# Substitutions in a minibinder against a DJ-1/PfpI family protein

A tryptophan set in a loop, with its broad aromatic ring, is the most distinctive residue of the site studied here. It belongs to the target, a bacterial protein of the DJ-1/PfpI family, shown as a sequence that may be just one domain. The binder is a 77-residue minibinder.

Target sequence: MGKILIVLSAADHWMRADGTLAPAGFWAEELINMHRVLVAAGQEVDVATPGGMTPVPDPDSLNQEFVGPDAARFKAYLEALAPCLRSTLRLSDVSAATYGAVVIPGGHGPLEDLYKDPDMGRLLEEADRGE

Starting binder sequence: RTDVFISFRVRRDADDPDALRAILEFVRALRLSDARLTAVADDGRVRVLASSPRLELVAATRSSSGGTVSYLFRWRR

Structure prediction before any mutation:
């Protein structure tokens, strides 16, 4: 029975190809749905970020005008997760062999830090080589 | 054996080509060498989806507001 690793970006902005900066972070509903379903299924879930930094939600993902009335439920869920999110594992310290799956929620944050992160690359190489 | 799951969030209006291009670049950095953007017309707008023989589409879920769709892929060996 393997644990599940969720890898989150630690970025709070991303640089578009034209050099402009845009706010970023994890998309609240994506993390919440993944975490809720995995925990409800009885899975042990760890969260890792580059450098163990506390990840931040994309502000639009908590804005009722963008996501509708569920914004309050998302905020409450993230508040319950706050202790976990404040003490994420360092991405450099995790090994694919410890986990049955690695899950990478989408958003603009991974486009700022994860795609170029050598620890992310190492982790994925380990997962690819597993038998 | 460790499976890898990746999700992408795409606006229903599909007008953020920088984000979609960067998602494809991210997928290609994960060594998914045959990834490509595939245009899908819906309600008169073009949606762009990443595709690759090494990505198995597992689920597609609309956001609570209906403004975005999240696509969950499994990375296949």
């Amino acid at each position: 029975m393997g644990k599940i690793l969720i890898v989150l970006s630690a970025a709070d902005h991303w640089m578009r190809a034209d050099g402009t900066l845009a706010p970023a972070g994890f998309w609240a509903e994506e993390l919440i749905n993944m975490h809720r379903v995995l925990v409800a299924a009885g899975q042990e879930v760890d969260v890792a970020t580059p450098g163990g930094m506390t990840p931040v939600p994309d502000p639009d993902s908590l804005n009722q005008e963008f996501v509708g009335p569920d914004a309050a439920r998302f905020k409450a869920y993230l508040e319950a997760l706050a202790p976990c999110l404040r003490s994420t594992l360092r991405l450099s310290d995790v090994s694919a062999a410890t986990y049955g799956a690695v899950v990478i929620p989408g958003g603009h944050g991974p486009l700022e830090d994860l795609y170029k992160d050598p620890d992310m690359g190492r982790l994925l190489e380990e997962a690819d080589r597993g038998e | 054996r460790t499976d890898v799951f990746i999700s992408f969030r795409v606006r229903r209006d599909a007008d953020d080509p920088d984000a979609l291009r960067a998602i494809l670049e991210f997928v290609r950095a994960l060594r998914l060498s045959d990834a490509r953007l595939t245009a899908v017309a819906d309600d008169g707008r073009v949606r762009v989806l990443a595709s690759s023989p090494r990505l198995e589409l597992v689920a597609a879920t609309r956001s609570s507001s209906g403004g975005t769709v999240s696509y969950l892929f499994r990375w296949r060996r």

All structures and outcomes here are computed, and none is measured. Each round alters the parent sequence, meaning the best design so far, and compares the variant with it. The starting design has no reliably modelled position on the target, so its residues begin without known contacts.

## Round 1: A29→P

A29 lies in the binder's first helix and has no known partner. What does a proline do here?

Result: The variant is predicted to bind more weakly and is dropped. Its placement remains uncertain. Proline lacks the backbone NH that helical hydrogen bonding uses, so it probably disturbs the helix.

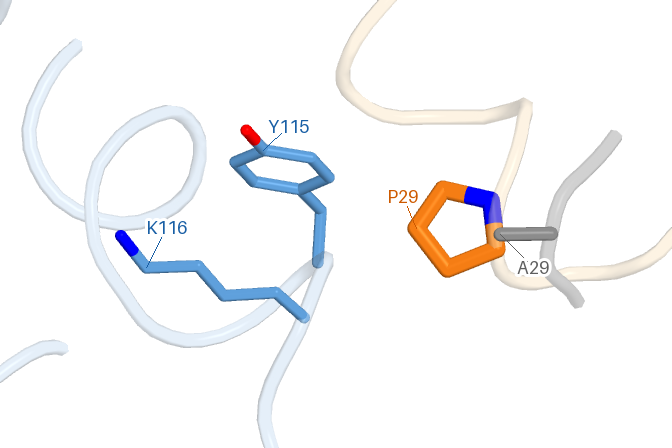
A29→P near target Y115 and K116, with the old side chain gray, the new one orange and the target's residues blue, as in every close-up. The close-ups each come from a single predicted structure, whose polar contacts are dashed; some don't hold up in repeat predictions, and the text doesn't count them.

## Round 2: S7→W

S7, in the binder's first strand, also has no assigned contacts. How does the largest side chain fare in place of this small, polar one?

Result: This is a poorer predicted binder, and serine stays. The variant has no dependable pose either, so there are no contacts to explain the loss.

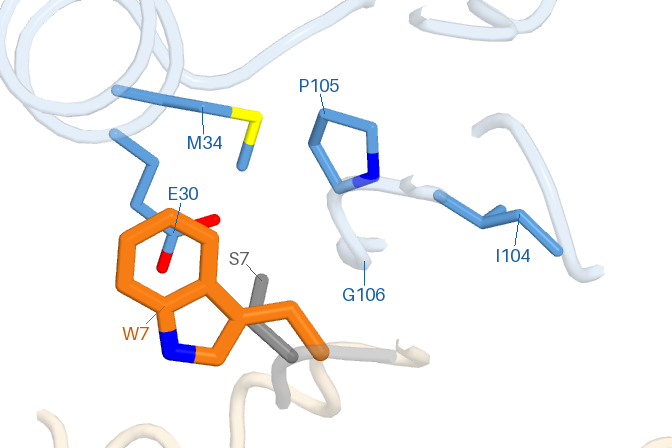
S7→W with target E30, M34, I104, P105 and G106.

## Round 3: R1→P, R54→A and L72→D

The binder's R1 and R54 sit in loops and L72 in its fifth strand, all without known partners. What follows from removing two positive charges and adding a negative one?

Result: Predicted binding is weaker, and the set is discarded. The model still cannot place the binder. Aspartate is generally ill suited to strands, but no single substitution can be blamed.

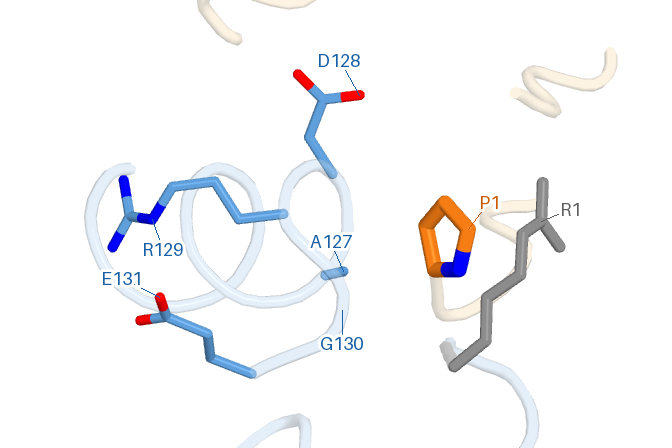
R1→P with target A127, D128, R129, G130 and E131.

## Round 4: A22→L

A22 is in the binder's first helix, with no established contact. Does a larger hydrophobic side chain matter?

Result: The variant is predicted to bind about as well as the parent sequence, which is retained. Leucine suits a helix, but no trustworthy pose emerges.

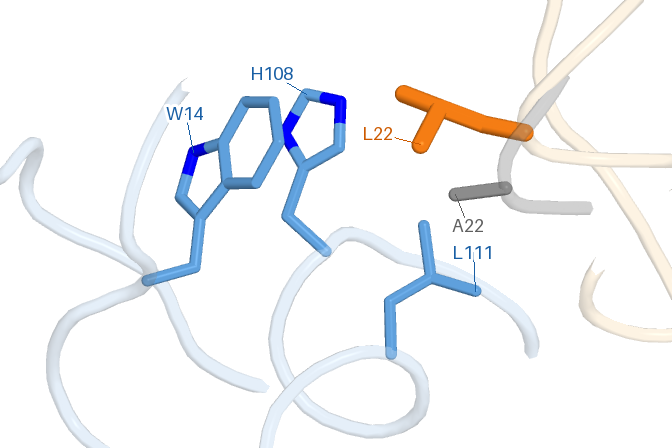
A22→L with target W14, H108 and L111.

## Round 5: D3→L, F5→V and L30→I

D3 and F5 belong to the binder's first strand and L30 to its first helix, and none has a known partner. How do three aliphatic replacements fare together?

Result: They make a poorer predicted binder and are not kept. With the pose still unresolved, the loss cannot be traced to the missing charge, the missing ring or the branched isoleucine.

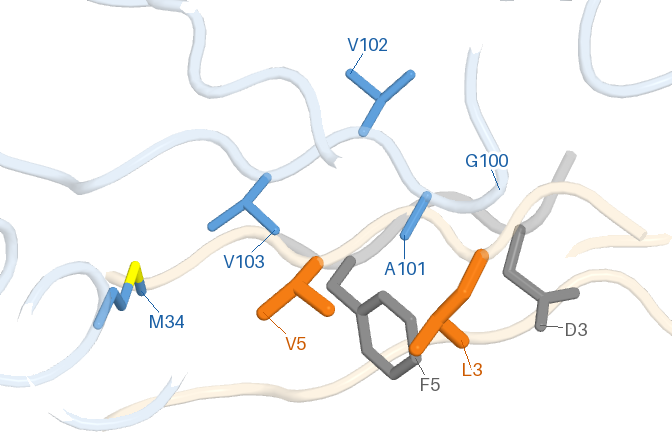
F5→V and D3→L with target M34, G100, A101, V102 and V103.

## Round 6: A19→L

A19 is another alanine of the binder's first helix without assigned contacts. What does leucine do at this position?

Result: Predicted binding is essentially unchanged, so alanine remains. L19 only grazes target W14, H108 and L111, probably too lightly to help.

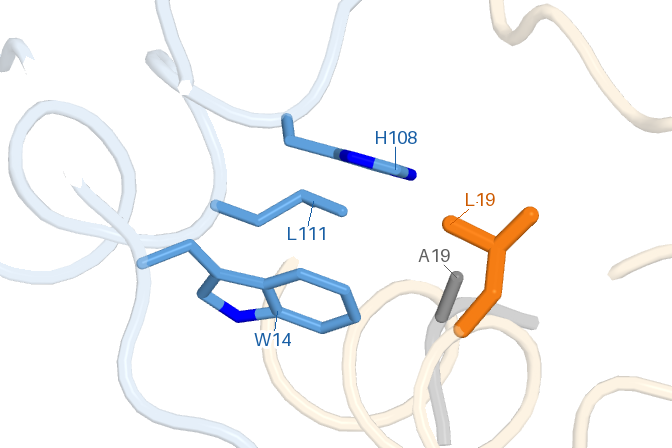
A19→L with target W14, H108 and L111.

## Round 7: S7→A, F26→L and W75→Y

These binder residues lie in the first strand, first helix and fifth strand respectively, with no known contacts. What happens when each gets smaller?

Result: The variant is predicted to bind more weakly and is set aside. No reliable pose shows whether the lost hydroxyl or the reduced aromatic surface is responsible.

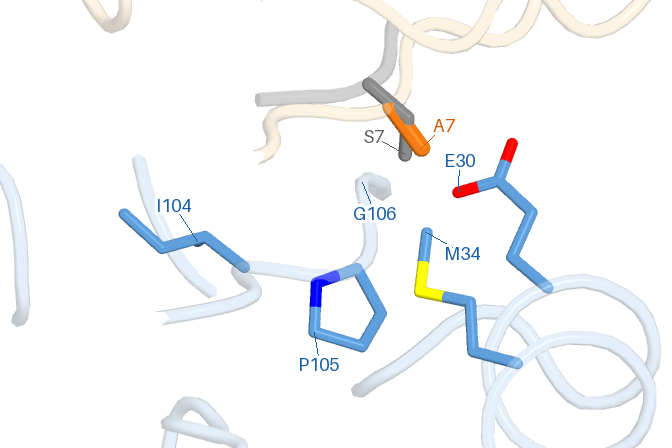
S7→A with target E30, M34, I104, P105 and G106.

## Round 8: F5→Y

F5, in the binder's first strand, has no defined partner in the parent sequence. Does adding a hydroxyl to its ring make a difference?

Result: The variant is neither a better nor a poorer predicted binder, and F5 stays. Y5 rests against target A101 and V103, and its backbone hydrogen bonds to the backbone of target V102 and I104. This strand pairing needs no side-chain hydroxyl, which may be why tyrosine offers no advantage.

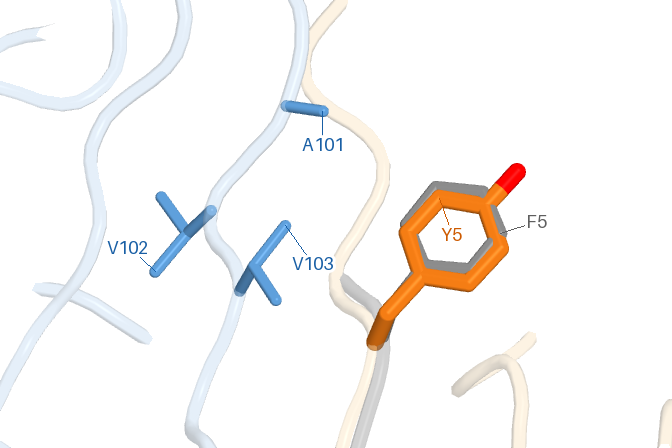
F5→Y with target A101, V102 and V103.

## Round 9: R54→Y

The binder's loop residue R54 has no established contact. What comes of trading its charge for an aromatic ring?

Result: Predicted binding stays about level, and the substitution is not adopted. Y54 finds no lasting partner on the target, consistent with its small effect.

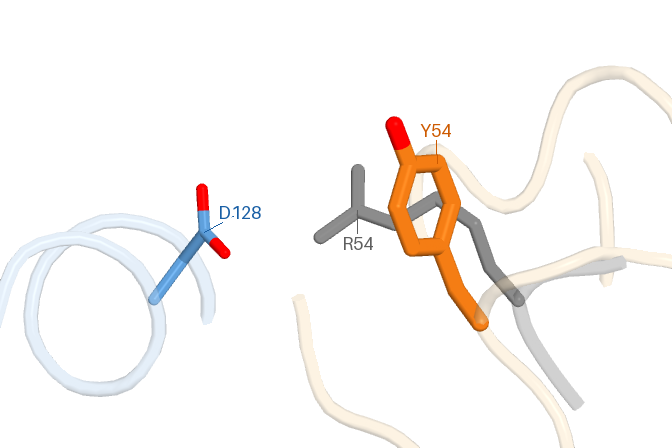
R54→Y with target D128.

## Round 10: R9→P

R9 sits toward the end of the binder's first strand, without known contacts. How does a compact, rigid proline compare with this long, charged residue?

Result: The variant is predicted to bind more tightly and becomes the parent sequence. P9 lies against target E30 and G106, and the binder now has a defined pose. The small ring may fit close to the target's glycine-containing loop while stiffening the end of the binder's strand.

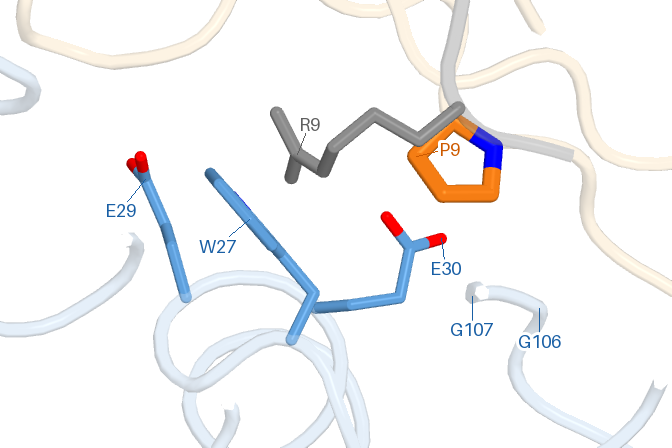
R9→P with target W27, E29, E30, G106 and G107.

## Round 11: S64→R

In a binder loop, S64 hydrogen bonds to target E29 and D70. What does arginine do beside these acids?

Result: The variant and the parent sequence are about equal as predicted binders, so S64 remains. R64 forms a salt bridge with target D70, but gives up the bonds to E29 and comes close to the positive target R73. Gains and costs may cancel.

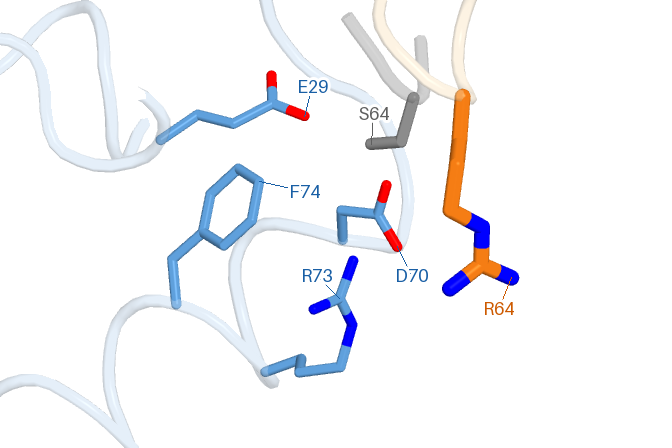
S64→R with target E29, D70, R73 and F74.

## Round 12: S65→G

The neighboring binder residue, S65, leans on target V67. What happens without its side chain?

Result: Predicted binding hardly moves, and serine is retained. G65 makes a backbone-to-backbone hydrogen bond with target V67, while binder R31 gains contact with target E125. These may simply compensate for the lost packing.

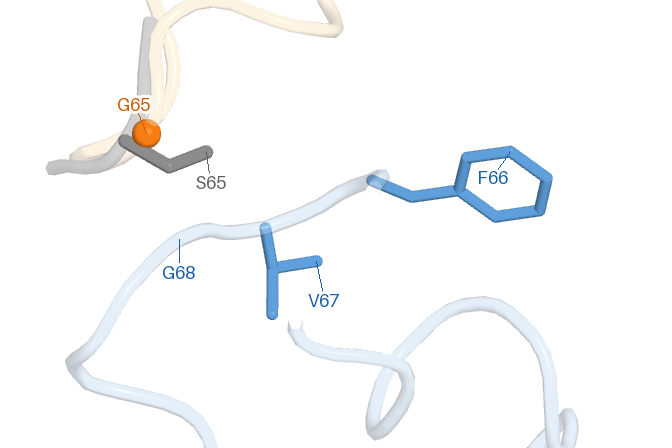
S65→G with target F66, V67 and G68.

## Round 13: E25→L

E25, in the binder's first helix, makes no consistent contact with the target. What is the effect of replacing the acid with leucine?

Result: This is a far better predicted binder, and it becomes the parent sequence. L25 packs against target L111. Elsewhere, binder I6 meets target I104, and binder R77 gains a hydrogen bond to target D128. Leucine can probably bury hydrophobic surface where a charge would be costly, helping the whole binder settle.

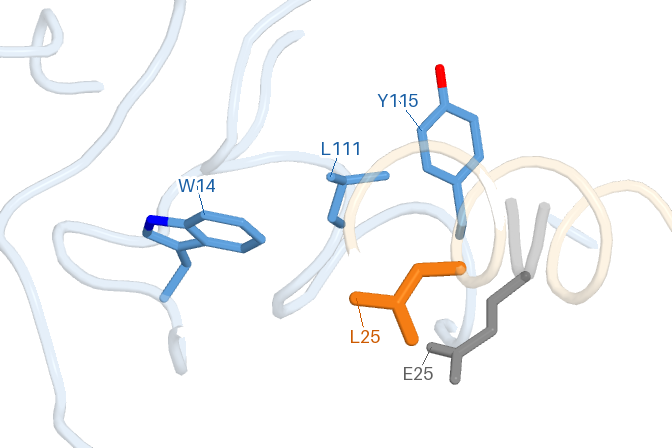
E25→L with target W14, L111 and Y115.

## Round 14: A22→M

Binder A22 now sits against target W14. How does a long, flexible methionine fare in this helix position?

Result: The variant is predicted to bind far more weakly and is rejected. M22 touches target G107 and L111 instead. Binder F26, L30 and R31 gain contacts with target P110, L124 and E125 respectively. However, the salt bridge from binder D18 to target R16 disappears, as does the R77 bond to target D128. In this sequence, the longer side chain may shift the helix unfavorably.

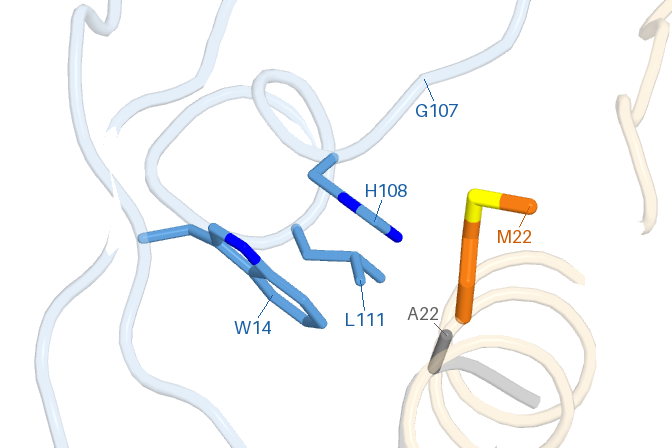
A22→M with target W14, G107, H108 and L111.

## Round 15: A29→P

In the current parent sequence, binder A29 packs against target Y115. What does proline do in this setting?

Result: Predicted binding is far weaker, so A29 stays. The binder can no longer be placed with confidence. As in round 1, distortion of the helix is the likely cause.

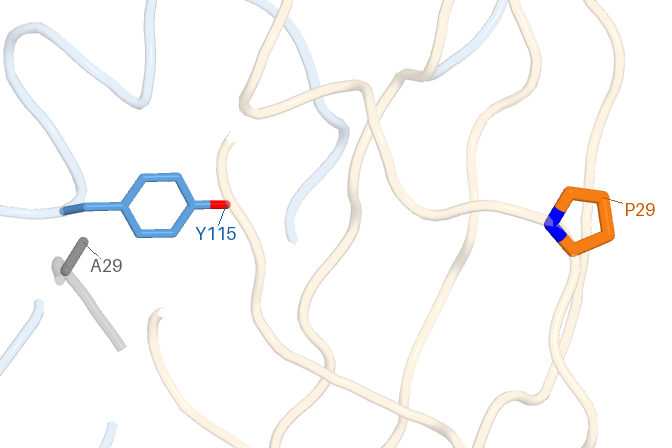
A29→P laid onto the earlier design's pose, with target Y115.

## Round 16: R11→F, A22→M and S64→R

The binder's loop residue R11 lies against target W27 and F66, its A22 touches target W14, and its S64 hydrogen bonds to target D70. How do the three substitutions behave together?

Result: The combination is predicted to bind more tightly, and all three enter the parent sequence. F11 packs against target W27 and H108, M22 against H108 and L111, and R64 forms a salt bridge with D70. Binder R12 gains contact with target W14 and a hydrogen bond to H108, and binder F26 meets target Y115. The R77 bond to target D128 is lost.

On their own, in earlier parent sequences, A22→M was very harmful and S64→R was neutral. Phenylalanine plausibly suits these aromatic neighbors and may change how methionine fits, but R11→F is never tested alone, so the credit belongs to the set.

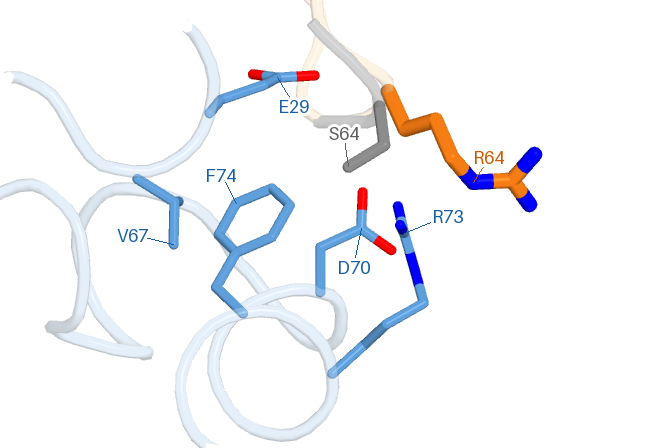
S64→R with target E29, V67, D70, R73 and F74.

## Round 17: T68→V

T68, in a binder loop, has no persistent target contact. What happens when a methyl group replaces its hydroxyl?

Result: The variant is a better predicted binder and is carried forward. V68 packs against target W27 and F66. Binder P9 also reaches W27, while binder S7 gains contact with target E30 and a backbone hydrogen bond with G106. Valine has nearly the shape of threonine, so the gain probably comes from offering the aromatic rings a wholly nonpolar surface.

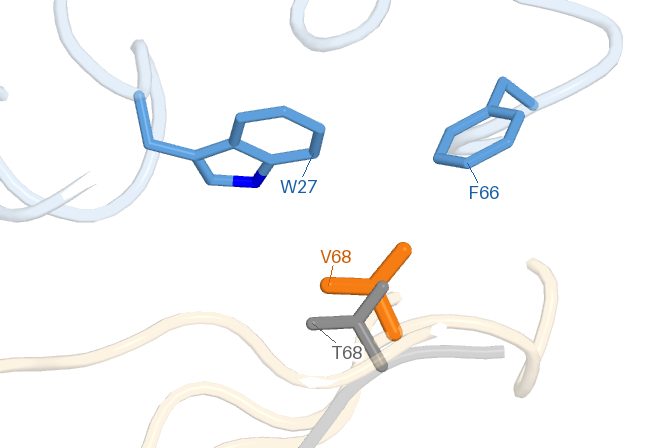
T68→V with target W27 and F66.

## The final design

The round 17 variant is the best overall, carrying R9→P, R11→F, A22→M, E25→L, S64→R and T68→V. It has a confidently modelled interface and is predicted to bind far more tightly than the starting design.

Final binder sequence: RTDVFISFPVFRDADDPDALRMILLFVRALRLSDARLTAVADDGRVRVLASSPRLELVAATRSRSGGVVSYLFRWRR

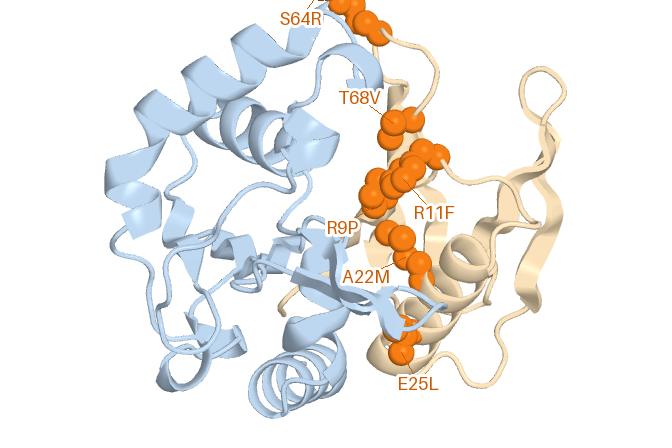
The whole final complex, with the target pale blue, the binder pale orange and the side chains that differ from the start as orange spheres.

## What this target wants from a binder

The predictions favor a binder strand that pairs, backbone to backbone, with the target from G100 to G106. Along it, binder V4, F5 and I6 supply hydrophobic packing, the small polar S7 hydrogen bonds to target E30, and a compact proline suits position 9.

They also favor nonpolar cover for two patches. Binder P9, F11 and V68 surround target W27, with F11 and V68 also meeting F66. On the binder's helix, M22 and L25 cover target L111, while F26 and A29 meet Y115. The evidence is clearest for positions 9, 25 and 68, where single substitutions improve predicted binding. Methionine at 22 is supported only in combination.

Complementary charges line the modelled interface: binder D18 pairs with target R16, R31 with E125 and D128, R54 with D128, and R64 with D70. None is shown to help on its own.

The predictions argue against proline at binder position 29, tryptophan at 7, and methionine at 22 as a lone change. They also disfavor the original arginine at 9, glutamate at 25 and threonine at 68, where nonpolar side chains do better.